Client: The target is an SprT-like domain-containing protein from Actinomycetes.

Target sequence: MDLHDAQRLARELMAEHGLDGWRFRFDRARRRAGVCRHDRREIGLSAPLTALYSEADVRETLLHEIAHALVGAKHGHDAVWRATAVRIGASGRRLVSDEAPRVEGDWVGTCPAGHRVTRFRRPARPQACARCSSTFDPRFLLTWTHRGVPVPGLSRLPDGGAGAGAPGRAGPLDPQAVRPGERLRVTVPGRYEGVVGVVVRRGRTRFHLDVPGGLLTVPFAGVERAP

Starting nanobody: QVQLVESGGGSVQAGGSLRLSCAASGYTDSTLYMGWFRQAPGKEREGVAALDLVFGHTYYADSVKGRFTVSLDNAKNTVYLQMNSLKPEDTALYYCAASEQLPDHEHPASTYDYWGQGTQVTVSA

Predicted complex (target, then binder):
Amino acid sequence: MDLHDAQRLARELMAEHGLDGWRFRFDRARRRAGVCRHDRREIGLSAPLTALYSEADVRETLLHEIAHALVGAKHGHDAVWRATAVRIGASGRRLVSDEAPRVEGDWVGTCPAGHRVTRFRRPARPQACARCSSTFDPRFLLTWTHRGVPVPGLSRLPDGGAGAGAPGRAGPLDPQAVRPGERLRVTVPGRYEGVVGVVVRRGRTRFHLDVPGGLLTVPFAGVERAP
Amino acid sequence: QVQLVESGGGSVQAGGSLRLSCAASGYTDSTLYMGWFRQAPGKEREGVAALDLVFGHTYYADSVKGRFTVSLDNAKNTVYLQMNSLKPEDTALYYCAASEQLPDHEHPASTYDYWGQGTQVTVSA
Repeated sequence: MDLHDAQRLARELMAEHGLDGWRFRFDRARRRAGVCRHDRREIGLSAPLTALYSEADVRETLLHEIAHALVGAKHGHDAVWRATAVRIGASGRRLVSDEAPRVEGDWVGTCPAGHRVTRFRRPARPQACARCSSTFDPRFLLTWTHRGVPVPGLSRLPDGGAGAGAPGRAGPLDPQAVRPGERLRVTVPGRYEGVVGVVVRRGRTRFHLDVPGGLLTVPFAGVERAP
Repeated sequence: QVQLVESGGGSVQAGGSLRLSCAASGYTDSTLYMGWFRQAPGKEREGVAALDLVFGHTYYADSVKGRFTVSLDNAKNTVYLQMNSLKPEDTALYYCAASEQLPDHEHPASTYDYWGQGTQVTVSA
């Protein structure tokens, strides 16, 4: 989500729920999406995580923290908090999104069509996507990572199973030609430069990429095709 | 509370180089932007460079593009301004600034919460 849009949303929701005396702040936290600081009367969001999340995920996070502000510091994720969270339109659960990072099996297999599978244990052999074909088809061979680290020995067949990807050609990427499941590399200078993600969706001006640690939102000009 | 201390100012001949340092104490995860400003005698304070601490994007005034580089050392909580190919027009008092707000795309001085006392840069013809 664009951070200026998230700030506007935060202030609108806080005013709607009677938190006019409270302030909104971003921070650079990477391990938590939001925070409620009762002693400072402050609702906070992680700037790096908010940039990765959809508007729906950010709204859920904000309502979660607003519920903490409404019930007071003596309540955790108890029945009082949960009842308030549901009343104001949150799920009443910890923030969970299909597009957000989540703890699943540490082994992630991605097919060329963008289908994802997870495993808790190392796969015994190379696998192909069962959604793309009911039988083993090397055209849909899964690319494996373990805790975000590539595992080449599982991502190719022994001898003669090499998938030939055409090299990227020079010239601008056409954002309208990019489909979910394609692999893009971030070219924007900074801490995400060189990170490869799988396209989850194309936004109005940005791609939403599935990367290690979450969904990354990047400008159309800030990516290139990855092999 | 964030406190900013600039250093590395001095006198140099035109075409020379200087590196300014901005040491931050009380620096927190709530700091989103850091920037460099300058003020020459009889002129208004102007933005020179800014660094987005969230995404690492850099911004430069047109008058310094290609000559100045802003960078961060996270381990030391120090922002640098490398100034190359210095001109007499670069003579000014240079300020480091930090913000806990989302600055707009122009990075106006009004969006910065914390300021250093400044360091003098003098460029002789």

Consultant: All structures and binding changes here are computed predictions for each variant, not measurements.

Client: Numbering sequentially along each chain, what comes of changing the binder's threonine 28 to valine, serine 30 to valine and valine 54 to isoleucine?

Consultant: Predicted binding is improved, and this design becomes the parent. Val28 keeps the backbone hydrogen bond to target Arg28. Val30 rests against target Arg25, whereas serine only grazed Phe26 and Asp27. Ile54 stays on target Ala47 and Pro48 but leaves Arg28. The binder also shifts, so its Tyr27 gains hydrogen bonds to target Arg37 and Glu42 and lies against Arg40. The extra nonpolar surface may help, but no single substitution can take the credit.

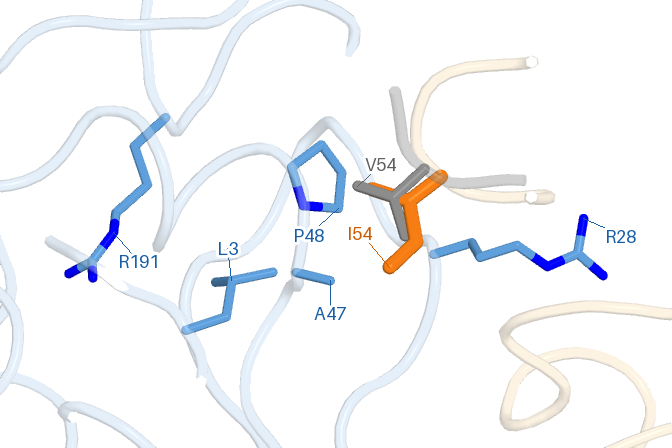
Valine 54 to isoleucine near target Arg28, Ala47 and Pro48, with the old side chain gray, the new one orange and target residues blue. Dashes in these pictures mark polar contacts in a single prediction; some don't hold up in repeat predictions, and the text doesn't count them.

Client: What about tyrosine 27 to tryptophan, glutamate 100 to alanine and leucine 102 to methionine?

Consultant: The calculation strongly disfavors them and finds no reliable placement for the binder. Tryptophan lacks tyrosine's hydrogen-bonding hydroxyl, alanine cannot keep the salt bridge to target Arg25, and methionine replaces a branched side chain nestled against target Leu3, His4 and Phe26. Their effects cannot be separated.

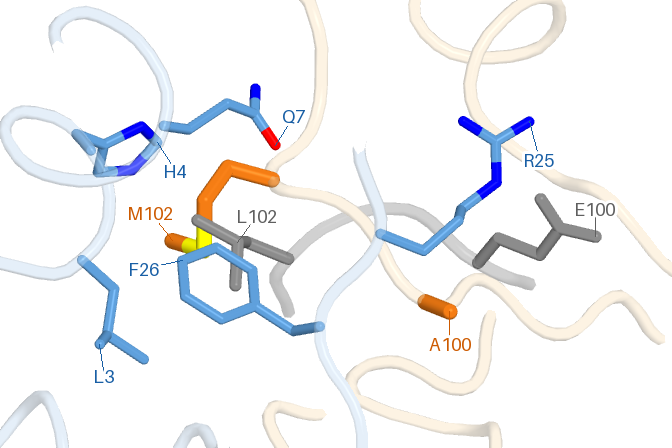
Leucine 102 to methionine and glutamate 100 to alanine, with target Leu3, His4, Arg25 and Phe26.

Client: And valine 30 to glutamate alone?

Consultant: It is predicted to be very harmful. Valine lies against target Arg25, so an acid might seem a natural partner, yet no dependable pose emerges. Perhaps the site is too enclosed for a longer, charged side chain that needs water around it.

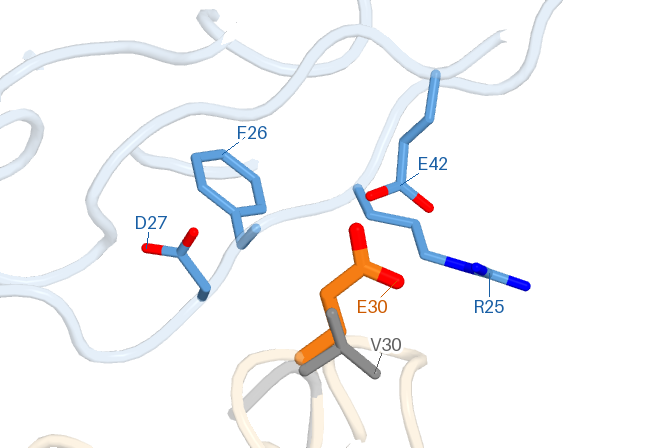
Valine 30 to glutamate, beside target Arg25, Phe26, Asp27 and Glu42.

Client: How does leucine 32 to alanine fare?

Consultant: Predicted binding is sharply reduced, and the binder's position becomes uncertain. In the parent, Leu32 covers target Phe26 and Asp27. Alanine's lone methyl group probably cannot reach them, which suggests that this packing is an important anchor.

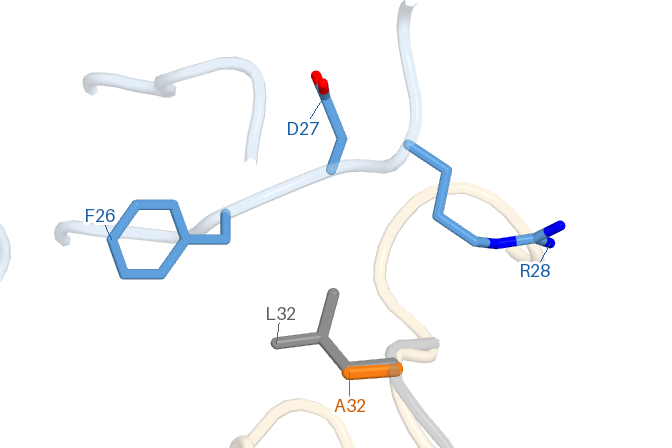
Leucine 32 to alanine, with target Phe26, Asp27 and Arg28.

Client: Suppose the design has leucine 32 to serine, leucine 53 to isoleucine and leucine 102 to valine?

Consultant: That is heavily disfavored, with no trustworthy complex. The parent's Leu32 meets target Phe26 and Asp27, its Leu53 meets Arg28, and its Leu102 meets Leu3, His4 and Phe26. Serine and valine are both shorter than leucine, so they may leave the target's aromatic ring poorly covered.

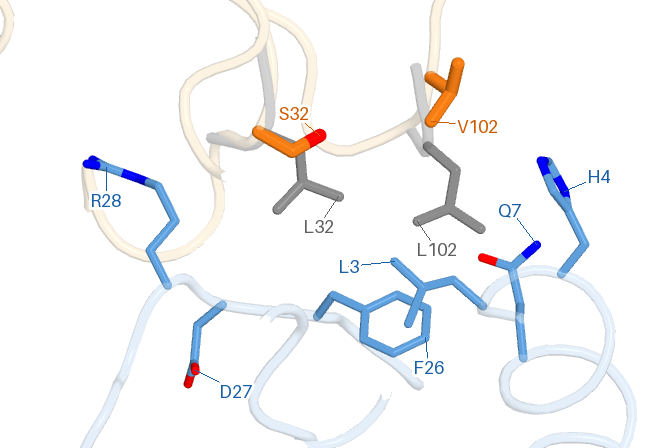
Leucine 102 to valine and leucine 32 to serine, around target Leu3, His4, Phe26 and Asp27.

Client: What of tyrosine 27 to asparagine, leucine 32 to isoleucine and leucine 102 to tyrosine?

Consultant: Predicted binding is greatly reduced, leaving no clear pose. Asparagine may be too short for Tyr27's hydrogen bonds to target Arg37 and Glu42, while the other substitutions reshape both side chains that sit on target Phe26.

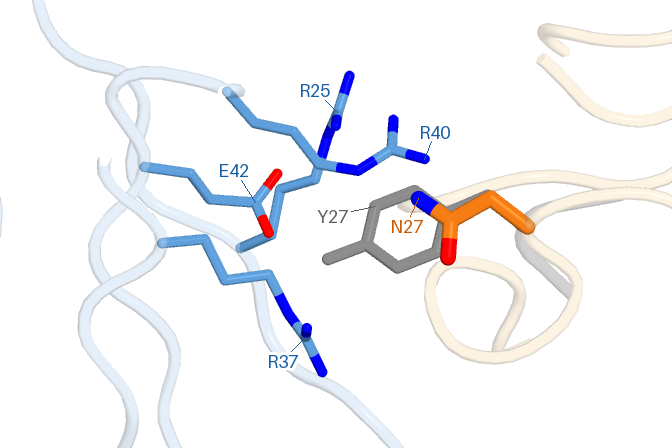
Tyrosine 27 to asparagine, among target Arg25, Arg37, Arg40 and Glu42.

Client: What does threonine 31 to serine do?

Consultant: It is predicted to be harmful, though less severely. Both residues make a backbone hydrogen bond to target Arg28, so the contacts do not explain the loss. Threonine's extra methyl group might help hold the loop in shape.

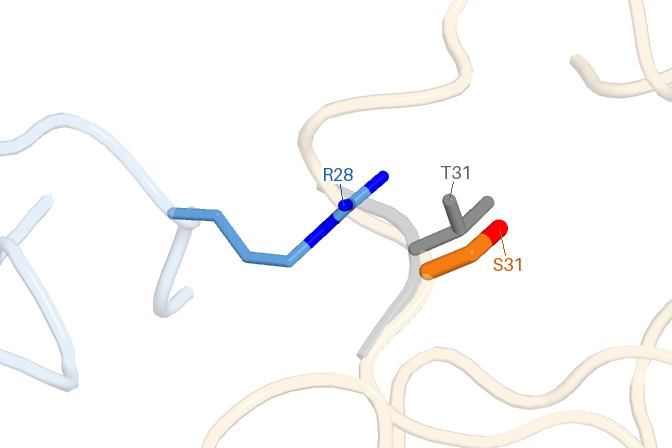
Threonine 31 to serine, next to target Arg28.

Client: How about tyrosine 27 to leucine, phenylalanine 55 to leucine and leucine 102 to isoleucine?

Consultant: This design is strongly disfavored, and its placement is unresolved. Leucine's side chain cannot hydrogen-bond to target Arg37 or Glu42, and position 55 gives up the ring that lies on target Leu3 and Ala51. Isoleucine at 102 branches closer to the backbone, which may also spoil the fit around Leu3.

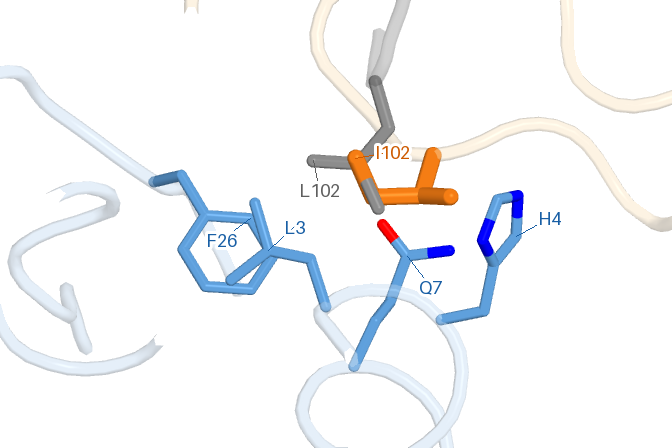
Leucine 102 to isoleucine, with target Leu3, His4, Gln7 and Phe26.

Client: And aspartate 29 to arginine, valine 30 to alanine and leucine 102 to arginine?

Consultant: Together they are predicted to be very harmful, and no credible pose remains. Asp29 bonds to target Arg28 backbone to backbone, which arginine could in principle preserve. However, alanine trims the contact with target Arg25, and arginine at 102 would bring a charge against nonpolar target Leu3 and Phe26, probably at a cost.

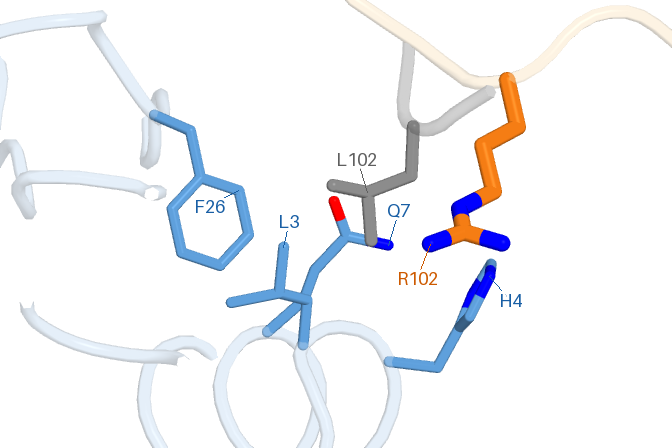
Leucine 102 to arginine, beside target Leu3, His4, Gln7 and Phe26.

Client: What happens with tyrosine 27 to isoleucine, leucine 32 to arginine and isoleucine 54 to valine?

Consultant: Predicted binding is much reduced, with no settled arrangement. Plausible contributors are the lost hydrogen bonds to target Arg37 and Glu42, a charge where leucine covered target Phe26, and a smaller side chain on target Ala47 and Pro48.

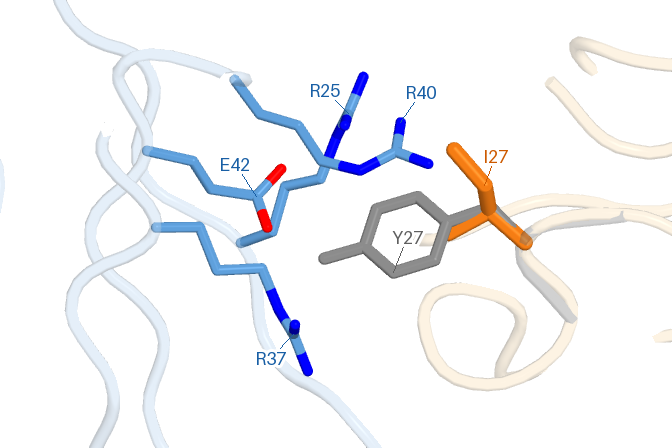
Tyrosine 27 to isoleucine, near target Arg25, Arg37, Arg40 and Glu42.

Client: Then tyrosine 27 to asparagine, glutamate 100 to lysine and leucine 102 to glycine?

Consultant: The calculation disfavors these by a wide margin and cannot place the binder reliably. Asparagine shortens the reach toward target Arg37 and Glu42, lysine puts a like charge by target Arg25, and glycine removes the side chain from target Leu3, His4 and Phe26 altogether. Any of these could matter.

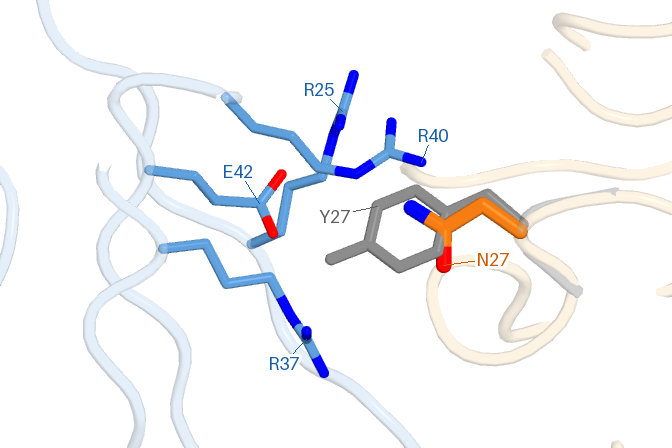
Tyrosine 27 to asparagine, with target Arg25, Arg37, Arg40 and Glu42.

Client: What about glutamate 100 to glutamine by itself?

Consultant: It is predicted to be helpful, and this design is the new parent. Glutamate forms a salt bridge with target Arg25, whereas the similarly sized, neutral glutamine hardly reaches it. That bridge is evidently dispensable, although the contacts do not explain the gain. Possibly it never repaid the cost of drawing two charges out of water.

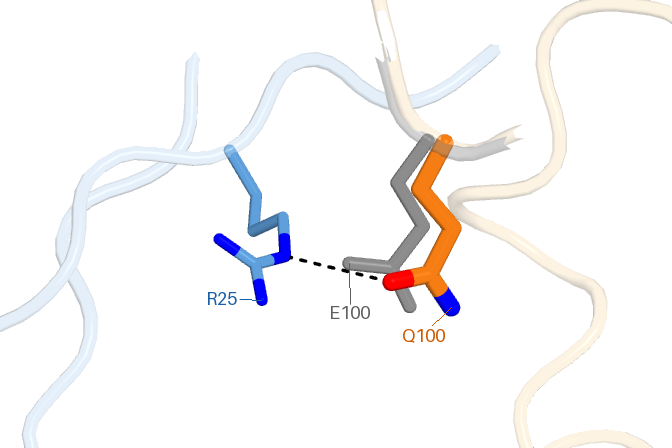
Glutamate 100 to glutamine, beside target Arg25.

Client: How do tyrosine 27 to arginine, aspartate 29 to glutamate and aspartate 113 to glutamate compare with that parent?

Consultant: They are favored by the calculation, and all three carry forward. Arg27 trades tyrosine's hydrogen bonds for a salt bridge with target Glu42 and still leans on Arg40. It also sits near the positive charges of target Arg25, Arg37 and Arg40, so the bridge may offset some repulsion. Glu29 retains the backbone bond to target Arg28, and position 113 has no lasting target contact either way. Arg27 shows the clearest change, but its contribution is not isolated.

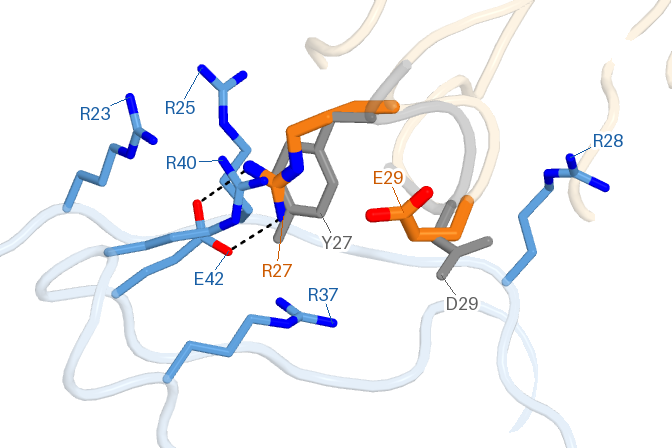
Tyrosine 27 to arginine and aspartate 29 to glutamate, among target Arg25, Arg28, Arg37, Arg40 and Glu42.

Client: And leucine 53 to phenylalanine, leucine 102 to tyrosine and aspartate 104 to threonine?

Consultant: Predicted binding is sharply reduced. Phe53 still meets target Arg28, and Tyr102 keeps target Leu3, His4 and Phe26 but loses Gln7, which leucine reaches in this parent. Position 104 loses its faint touch on target His4. The binder moves, perhaps to accommodate the bulkier rings.

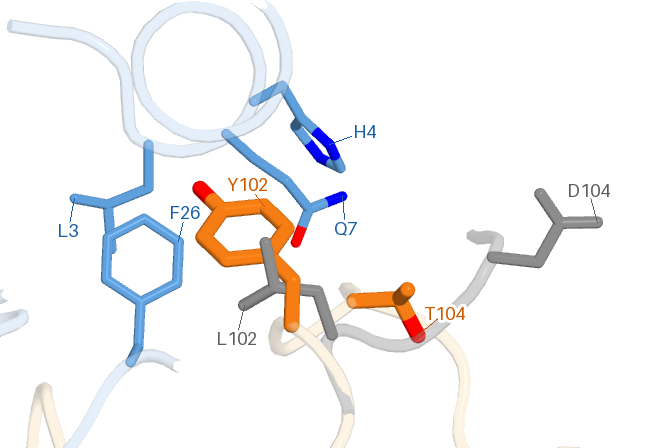
Leucine 102 to tyrosine and aspartate 104 to threonine, with target Leu3, His4, Gln7 and Phe26.

Client: What comes of threonine 31 to tryptophan, leucine 102 to serine and proline 103 to tyrosine?

Consultant: They are predicted to be very harmful, yielding no convincing pose. Tryptophan may crowd the backbone bond to target Arg28, and serine offers little to target Leu3 and Phe26. Pro103 only brushes target His4, but replacing it could loosen the loop.

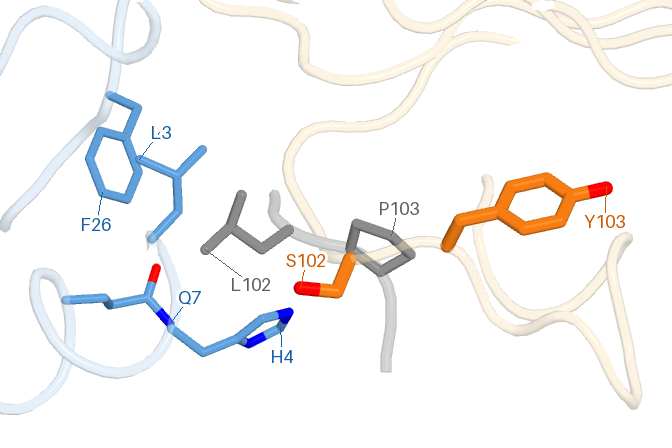
Leucine 102 to serine and proline 103 to tyrosine, near target Leu3, His4, Gln7 and Phe26.

Client: How about valine 30 to threonine, leucine 102 to isoleucine and aspartate 104 to glutamate?

Consultant: The calculation strongly disfavors this design, and the pose moves. Thr30 loses valine's now slight contact with target Arg25, while Glu104 skims target His4 as aspartate did. Ile102 keeps target Leu3, His4 and Phe26 but exchanges packing against Gln7 for a backbone hydrogen bond. These modest differences do not readily explain so large a loss, though exact shape may matter.

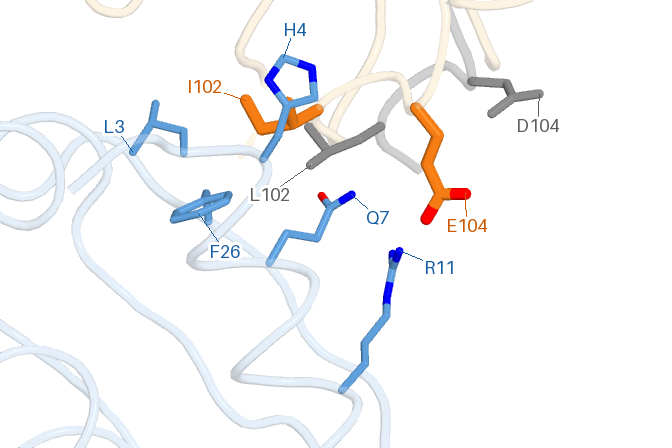
Leucine 102 to isoleucine and aspartate 104 to glutamate, with target Leu3, His4, Gln7 and Phe26.

Client: And valine 28 to threonine, valine 30 to serine and isoleucine 54 to valine?

Consultant: Predicted binding is greatly reduced on restoring these starting residues. Thr28 keeps the backbone bond to target Arg28, but Ser30 no longer grazes target Arg25. Val54 holds target Ala47 and Pro48 and regains Arg28, while losing a backbone hydrogen bond that the parent's Ile54 makes to target Arg30. The binder shifts, and relieving the close like charges of its Arg27 and target Arg25 does not compensate. This supports the parent's three residues as a group.

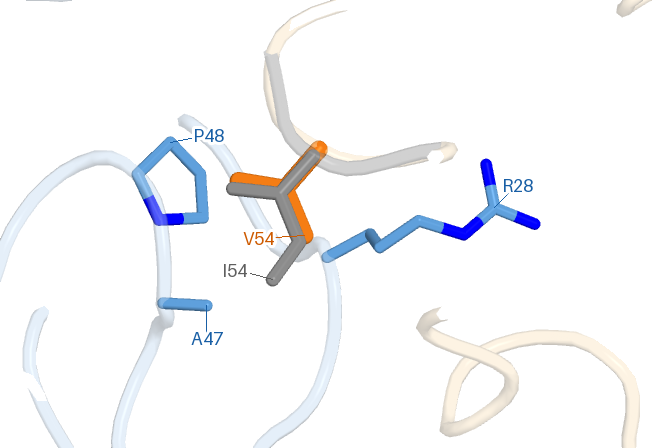
Isoleucine 54 to valine, beside target Arg28, Ala47 and Pro48.

Client: Which design is best overall?

Consultant: The one carrying Arg27, Val28, Glu29, Val30, Ile54, Gln100 and Glu113. Its predicted binding is greatly improved over the start, with moderate confidence in the modelled interface.

Final sequence: QVQLVESGGGSVQAGGSLRLSCAASGRVEVTLYMGWFRQAPGKEREGVAALDLIFGHTYYADSVKGRFTVSLDNAKNTVYLQMNSLKPEDTALYYCAASQQLPDHEHPASTYEYWGQGTQVTVSA

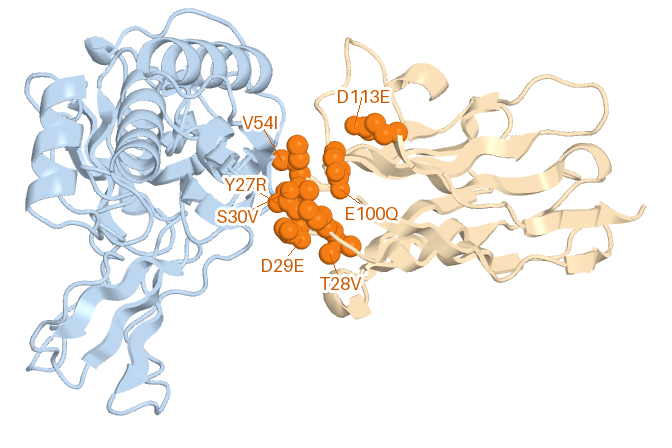
The whole final complex, with the target pale blue, the binder pale orange and side chains that differ from the start as orange spheres.

Client: So what does this target want from a binder?

Consultant: The predictions favor backbone hydrogen bonds from binder positions 28, 29 and 31 to target Arg28, surrounded by nonpolar packing. The binder's Leu32 and Leu102 share target Phe26, with Leu102 also covering Leu3, His4 and Gln7. Its Leu53 lies on target Arg28, Ile54 on Ala47 and Pro48, and Phe55 on Ala51. Position 27 appears to suit a long side chain whose polar tip reaches target Glu42.

Single substitutions favor valine over glutamate at 30, threonine over serine at 31, leucine over alanine at 32 and glutamine over glutamate at 100. Every design replacing Leu102 is strongly disfavored, though always alongside other substitutions. The predictions therefore argue against shrinking, charging or reshaping the packing leucines, and against assuming that an acid helps simply because a target arginine is nearby.